Q: What is the starting design, and how does it sit on its target, a PTS EIIA type-2 domain-containing protein from Alphaproteobacteria?

Target sequence: MNINDMLSDDAFLVNFKGTSKKQVLEELSKLAESKIGINSRSLLENLTKREKLGSTAVGNGIAIPHANVTNIDKPYVFVSTLVNGLDFNSSDDIPVDIIFLLIAPDNKGSEHLQALALISRLLRNKELTTKLRGCKSKESALAVISQSIREEAA

Starting minibinder: DVRYFKWVIEDGGKRREFDFEAVPLGDDDDDDDEYFYQIRAEVSDEYLDQVVDYLSKILEKNKAKDLNATLFDDDDDFRIIAEFKSPLEFDFFQ

A: All structures and binding outcomes here are computed, not measured. The binder lays its first helix and fourth strand against the target's helical stretch from Gly109 to Arg124. Binder Leu48, Val52, Leu55, Leu71 and Phe78 supply hydrophobic contacts, while Asp45, Asp49 and Asp73 form salt bridges with target arginines.

Q: What do N68D and L71I, both in the binder's fourth strand, do?

A: Predicted affinity rises sharply, making this variant the incumbent, the design to beat. Asn68 only rested against target Arg50; negatively charged Asp68 adds a salt bridge to it and a hydrogen bond to target His66. Ile71 keeps leucine's contacts with target Leu116, Ala117 and Ser120. The charge pairing plausibly helps, though the mutations' effects cannot be separated.

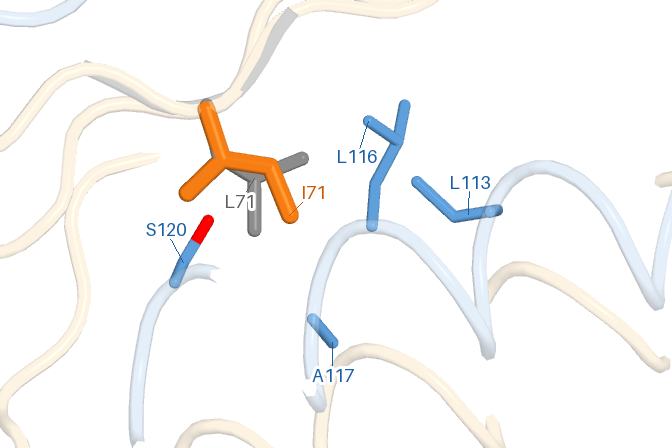
L71I beside target Leu113, Leu116, Ala117 and Ser120, with the old side chain gray, the new one orange and target residues blue. Here and below, any dashes link polar atoms that lie close in one sampled model; the text counts only contacts that most of the models share.

Q: What about D45F, in a loop, with D73E, in the fourth strand?

A: Computed binding goes down steeply. Phe45 lies against target Arg121 and Arg124, which aspartate only grazed. Glu73 keeps a hydrogen bond to target Asn60 but loses the Arg124 salt bridge and the backbone pairing with Val58. Preserving charge may not be enough when the side chain lengthens.

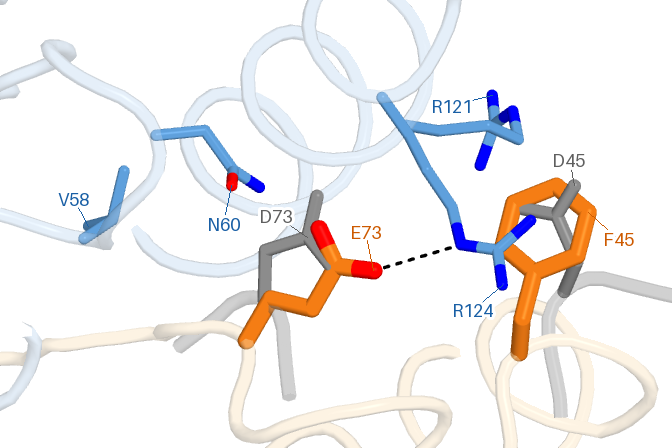
D73E and D45F with target Val58, Asn60, Arg121 and Arg124.

Q: And the loop mutations D75F and D76Q?

A: The variant comes out behind in the prediction. Both positions only brush target Arg124, before and after, so the contacts do not explain the decline.

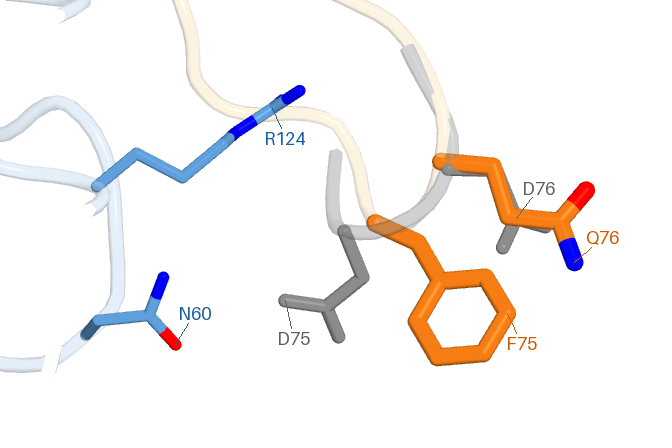
D75F and D76Q with target Asn60 and Arg124.

Q: How does D68L fare with F78W, in the fifth strand?

A: The modelled interface deteriorates. Leu68 touches target Arg50 and Leu53 but cannot make aspartate's salt bridge or hydrogen bond. Trp78 meets the same target residues as phenylalanine, Ser120, Arg121 and Arg124, so the lost polar contacts are the more visible suspect.

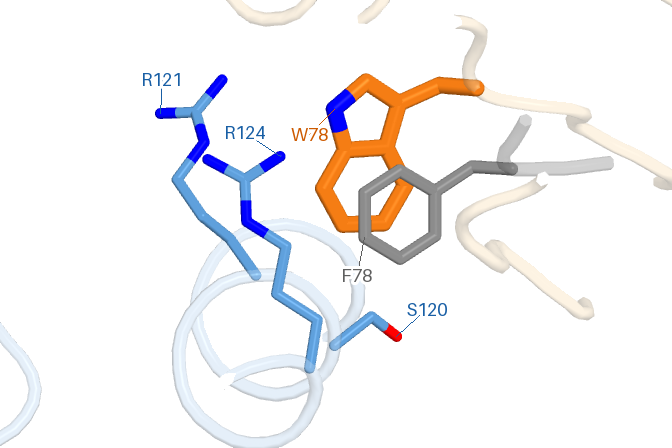
F78W with target Ser120, Arg121 and Arg124.

Q: Suppose D68L is paired with the helix mutation L55Y?

A: Predicted affinity falls a long way. Tyr55 presses on target Leu113, which leucine touched lightly in the incumbent. Leu68 now contacts only target Leu53, giving up Arg50 and His66. Two setbacks with D68L suggest that aspartate matters, though neither isolates it.

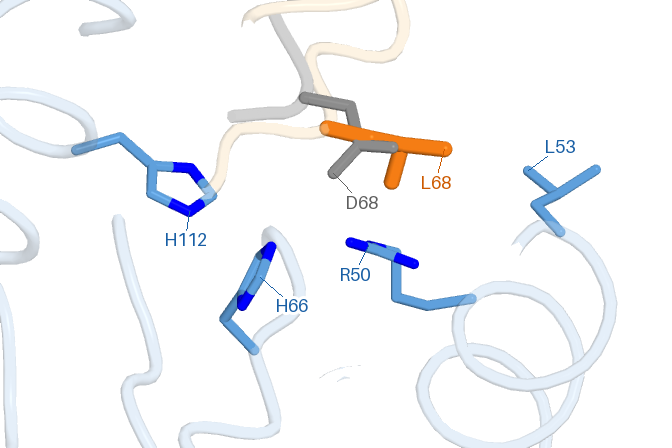
D68L with target Arg50, Leu53, His66 and His112.

Q: What happens with D53N in the helix and D75R in the loop?

A: Computed binding is essentially unchanged, and the incumbent stays. Position 53 still skims target Gln114, and position 75 skims Arg124. Even a charge reversal is tolerated, presumably because it sits at the fringe.

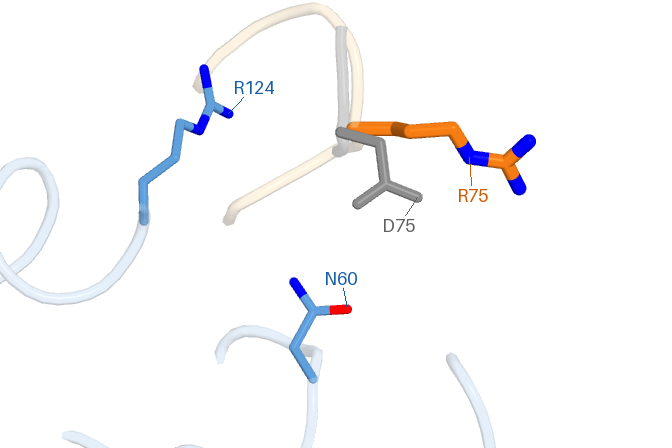
D75R with target Asn60 and Arg124.

Q: How about E60S, in the helix, with F78M?

A: The pair is predicted to weaken binding greatly, and no reliable bound arrangement emerges. Glu60 had hydrogen-bonded to target Ser110, and Phe78 had covered Ser120, Arg121 and Arg124. Flexible methionine may be a poor substitute for a flat ring, but the new contacts are unknown.

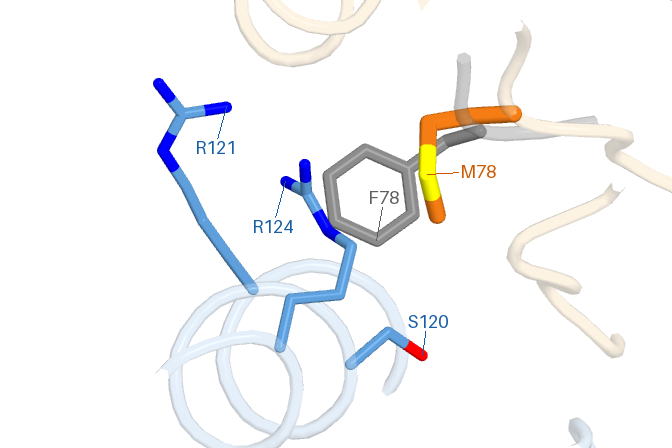
F78M with target Ser120, Arg121 and Arg124.

Q: What comes of D27R, in a loop, and S56I, in the helix?

A: The modelled interface improves, and both mutations carry forward. Ser56 touched target Ser110; the larger, nonpolar Ile56 also reaches Gln114, although binder Glu60 loses its hydrogen bond. Position 27 has no lasting target contact with either residue, so added packing at 56 is the likelier explanation.

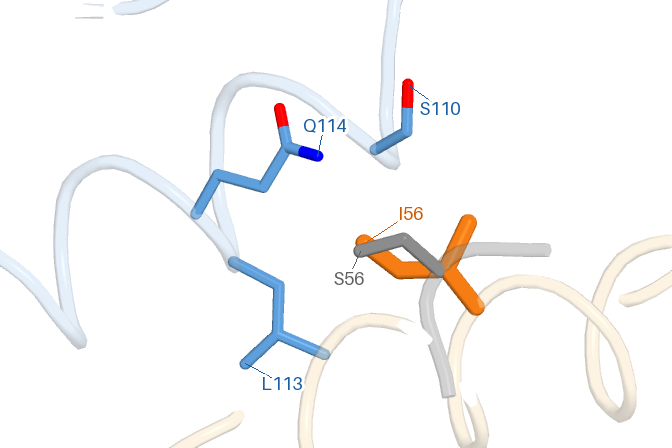
S56I with target Ser110, Leu113 and Gln114.

Q: And D45E with the helix mutation N62L?

A: The prediction is about level, so neither is kept. Asp45 formed a salt bridge with target Arg124, whereas Glu45 only grazes Arg121 and Arg124, suggesting that this bridge is dispensable. Position 62 stays clear of the target.

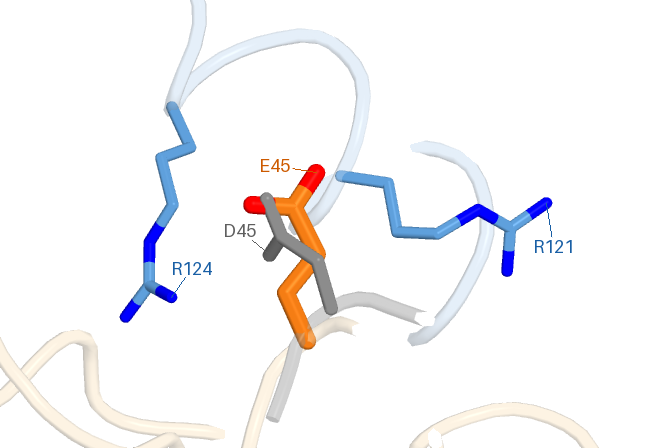
D45E with target Arg121 and Arg124.

Q: What do E21T, in the second strand, and L48Q, in the helix, do?

A: Computed binding goes down markedly. Position 21 makes no stable target contact either way. Leu48 nestled against target Ala117 and Arg121; polar Gln48 trades that for a hydrogen bond to Arg124, and binder Phe72 and Phe78 also lose contacts. This spot appears to prefer a hydrophobic side chain.

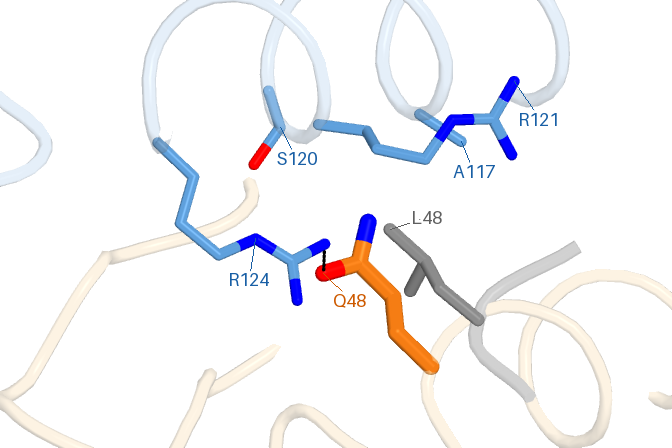
L48Q with target Ala117, Ser120, Arg121 and Arg124.

Q: How do T70V and D73L, both in the fourth strand, compare?

A: They come out ahead in the prediction and join the incumbent. Val70 gives up threonine's hydrogen bond to target Arg50. Leu73 loses aspartate's Arg124 salt bridge but keeps the backbone pairing with target Val58 and packs against Val58, Ser120 and Leu123. Covering that largely nonpolar patch may outweigh the lost polar bonds.

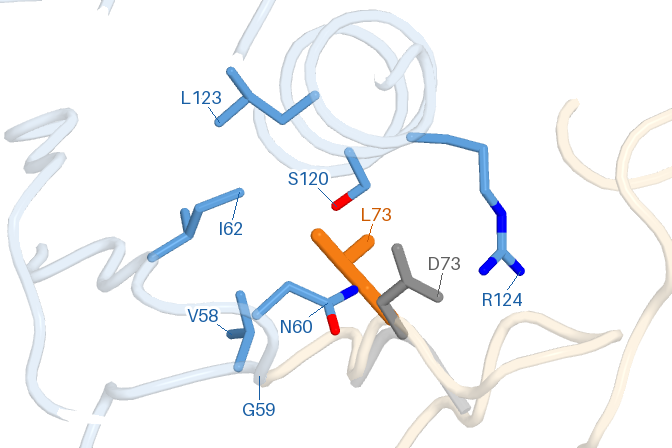
D73L with target Val58, Asn60, Ile62, Ser120, Leu123 and Arg124.

Q: What about V70M with D74G, in the adjoining loop?

A: Predicted affinity holds steady, and the incumbent remains. Met70 reaches target Thr56, where valine made only glancing contacts. Gly74 keeps the hydrogen bond to target Arg124, which uses the binder's backbone and needs no side chain.

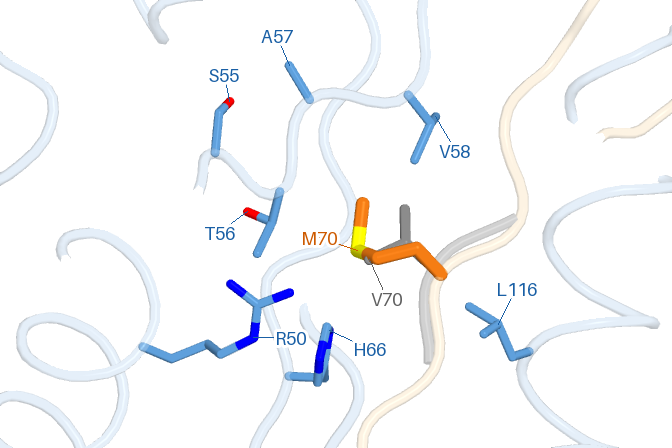
V70M with target Arg50, Thr56, Val58, His66 and Leu116.

Q: And I56F with D68N?

A: Predicted affinity falls. Phe56 keeps target Ser110 but exchanges isoleucine's Gln114 contact for Gly109. Neutral Asn68 hydrogen-bonds to target Arg50, without the salt bridge or the bond to His66. Either mutation could be responsible.

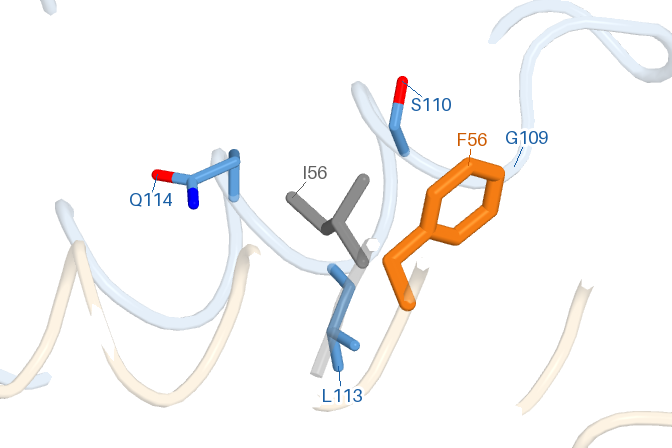
I56F with target Gly109, Ser110, Leu113 and Gln114.

Q: What if D45E accompanies F72Y, in the fourth strand?

A: The modelled interface is about as good, and neither is adopted. Glu45 rests on target Arg121 in place of aspartate's bridge to Arg124. Tyr72 lies on target Val58 as phenylalanine did, its hydroxyl adding no evident contact.

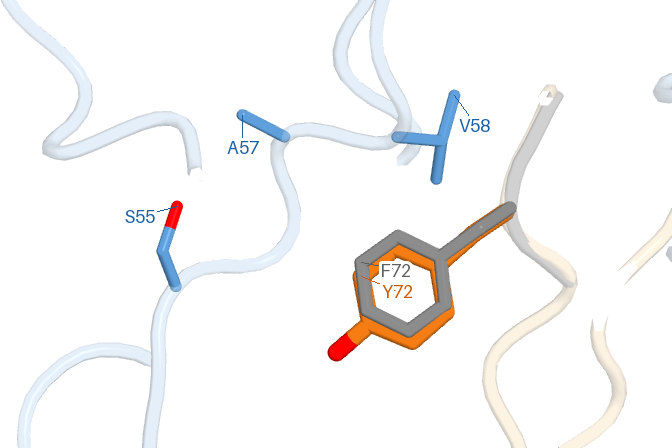
F72Y with target Ser55, Ala57 and Val58.

Q: How do D49E, in the helix, and D77N, in the loop, fare?

A: Computed binding hardly moves, leaving the incumbent in place. Glu49 preserves the salt bridge to target Arg121, and Asn77 preserves the backbone hydrogen bond to Arg124. Either acid seems able to reach from position 49.

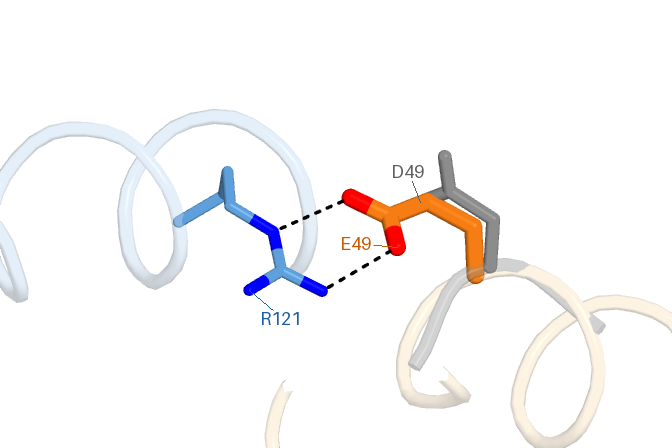
D49E with target Arg121.

Q: What about A69L and I71T in the fourth strand?

A: They are predicted to weaken binding substantially. Leu69 reaches target Leu113, Leu116 and Ala117, where alanine made little contact, while binder Val52 loses Leu113. Smaller, polar Thr71 keeps only target Ser120, relinquishing Leu116 and Ala117. Crowding at 69, poorer hydrophobic cover at 71, or both could explain it.

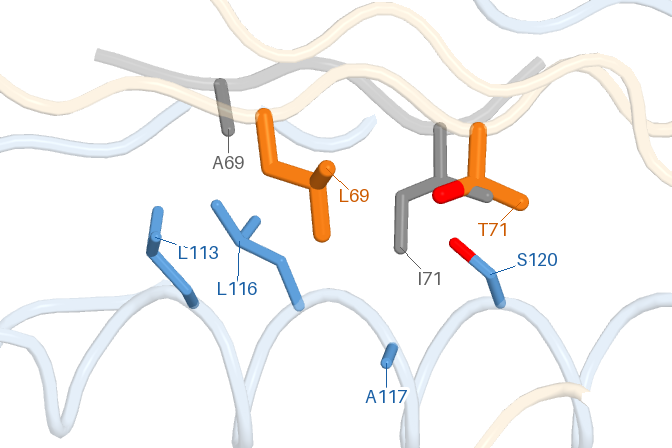
A69L and I71T with target Leu113, Leu116, Ala117 and Ser120.

Q: And K61Y, in the helix, with V70I?

A: The prediction is effectively a tie, so the incumbent stands. Position 61 has no persistent target contact before or after. Ile70 settles against target Thr56 and Val58 more fully than valine, without apparent benefit.

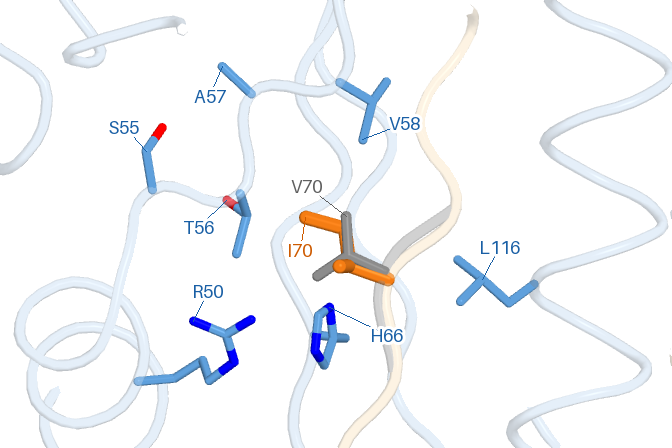
V70I with target Arg50, Thr56, Val58, His66 and Leu116.

Q: What do L73S and F78D do?

A: The modelled interface deteriorates severely, with no trustworthy placement of the binder. Leu73 had covered target Val58, Ser120 and Leu123, and Phe78 had covered Ser120, Arg121 and Arg124. Small polar replacements probably strip too much packing from this region.

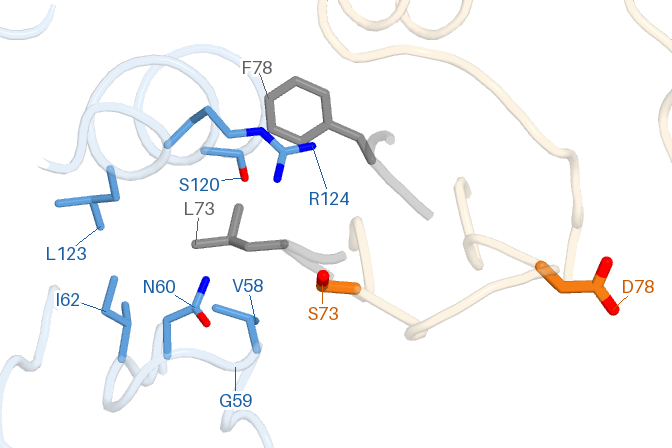
L73S and F78D, laid onto the earlier design's pose, with target Val58, Asn60, Ser120, Leu123 and Arg124.

Q: Which design is best overall?

A: The one carrying D27R, S56I, N68D, T70V, L71I and D73L. Its modelled interface is confident, and its predicted binding is far stronger than the starting design's.

Final sequence: DVRYFKWVIEDGGKRREFDFEAVPLGRDDDDDDEYFYQIRAEVSDEYLDQVVDYLIKILEKNKAKDLDAVIFLDDDDFRIIAEFKSPLEFDFFQ

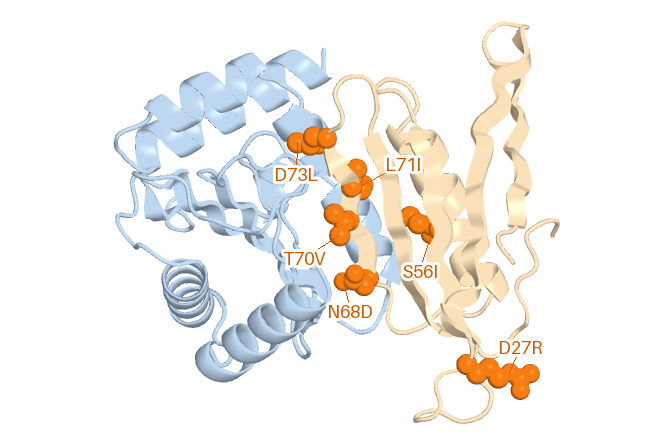
The final complex, with the target pale blue, the binder pale orange and side chains that differ from the start as orange spheres.

Q: What does this target want from a binder?

A: The predictions favor hydrophobic cover along the target's helical face, from binder Leu48, Val52, Ile56 and Ile71, with Leu73 against target Val58 and Leu123 and Phe78 over Ser120, Arg121 and Arg124. They also favor aspartate at binder position 68, facing target Arg50 and His66, and retain an acid at 49 for Arg121. Binder position 70 accepts several nonpolar residues, while 74 and 77 bond through their backbones and tolerate substitution.

Because mutations came in pairs, individual preferences remain inferences. The predictions argue against removing the charge at 68, putting polar residues at 48 or 71, replacing Leu73 with serine, losing the ring at 78, or adding bulk at 55 or 69.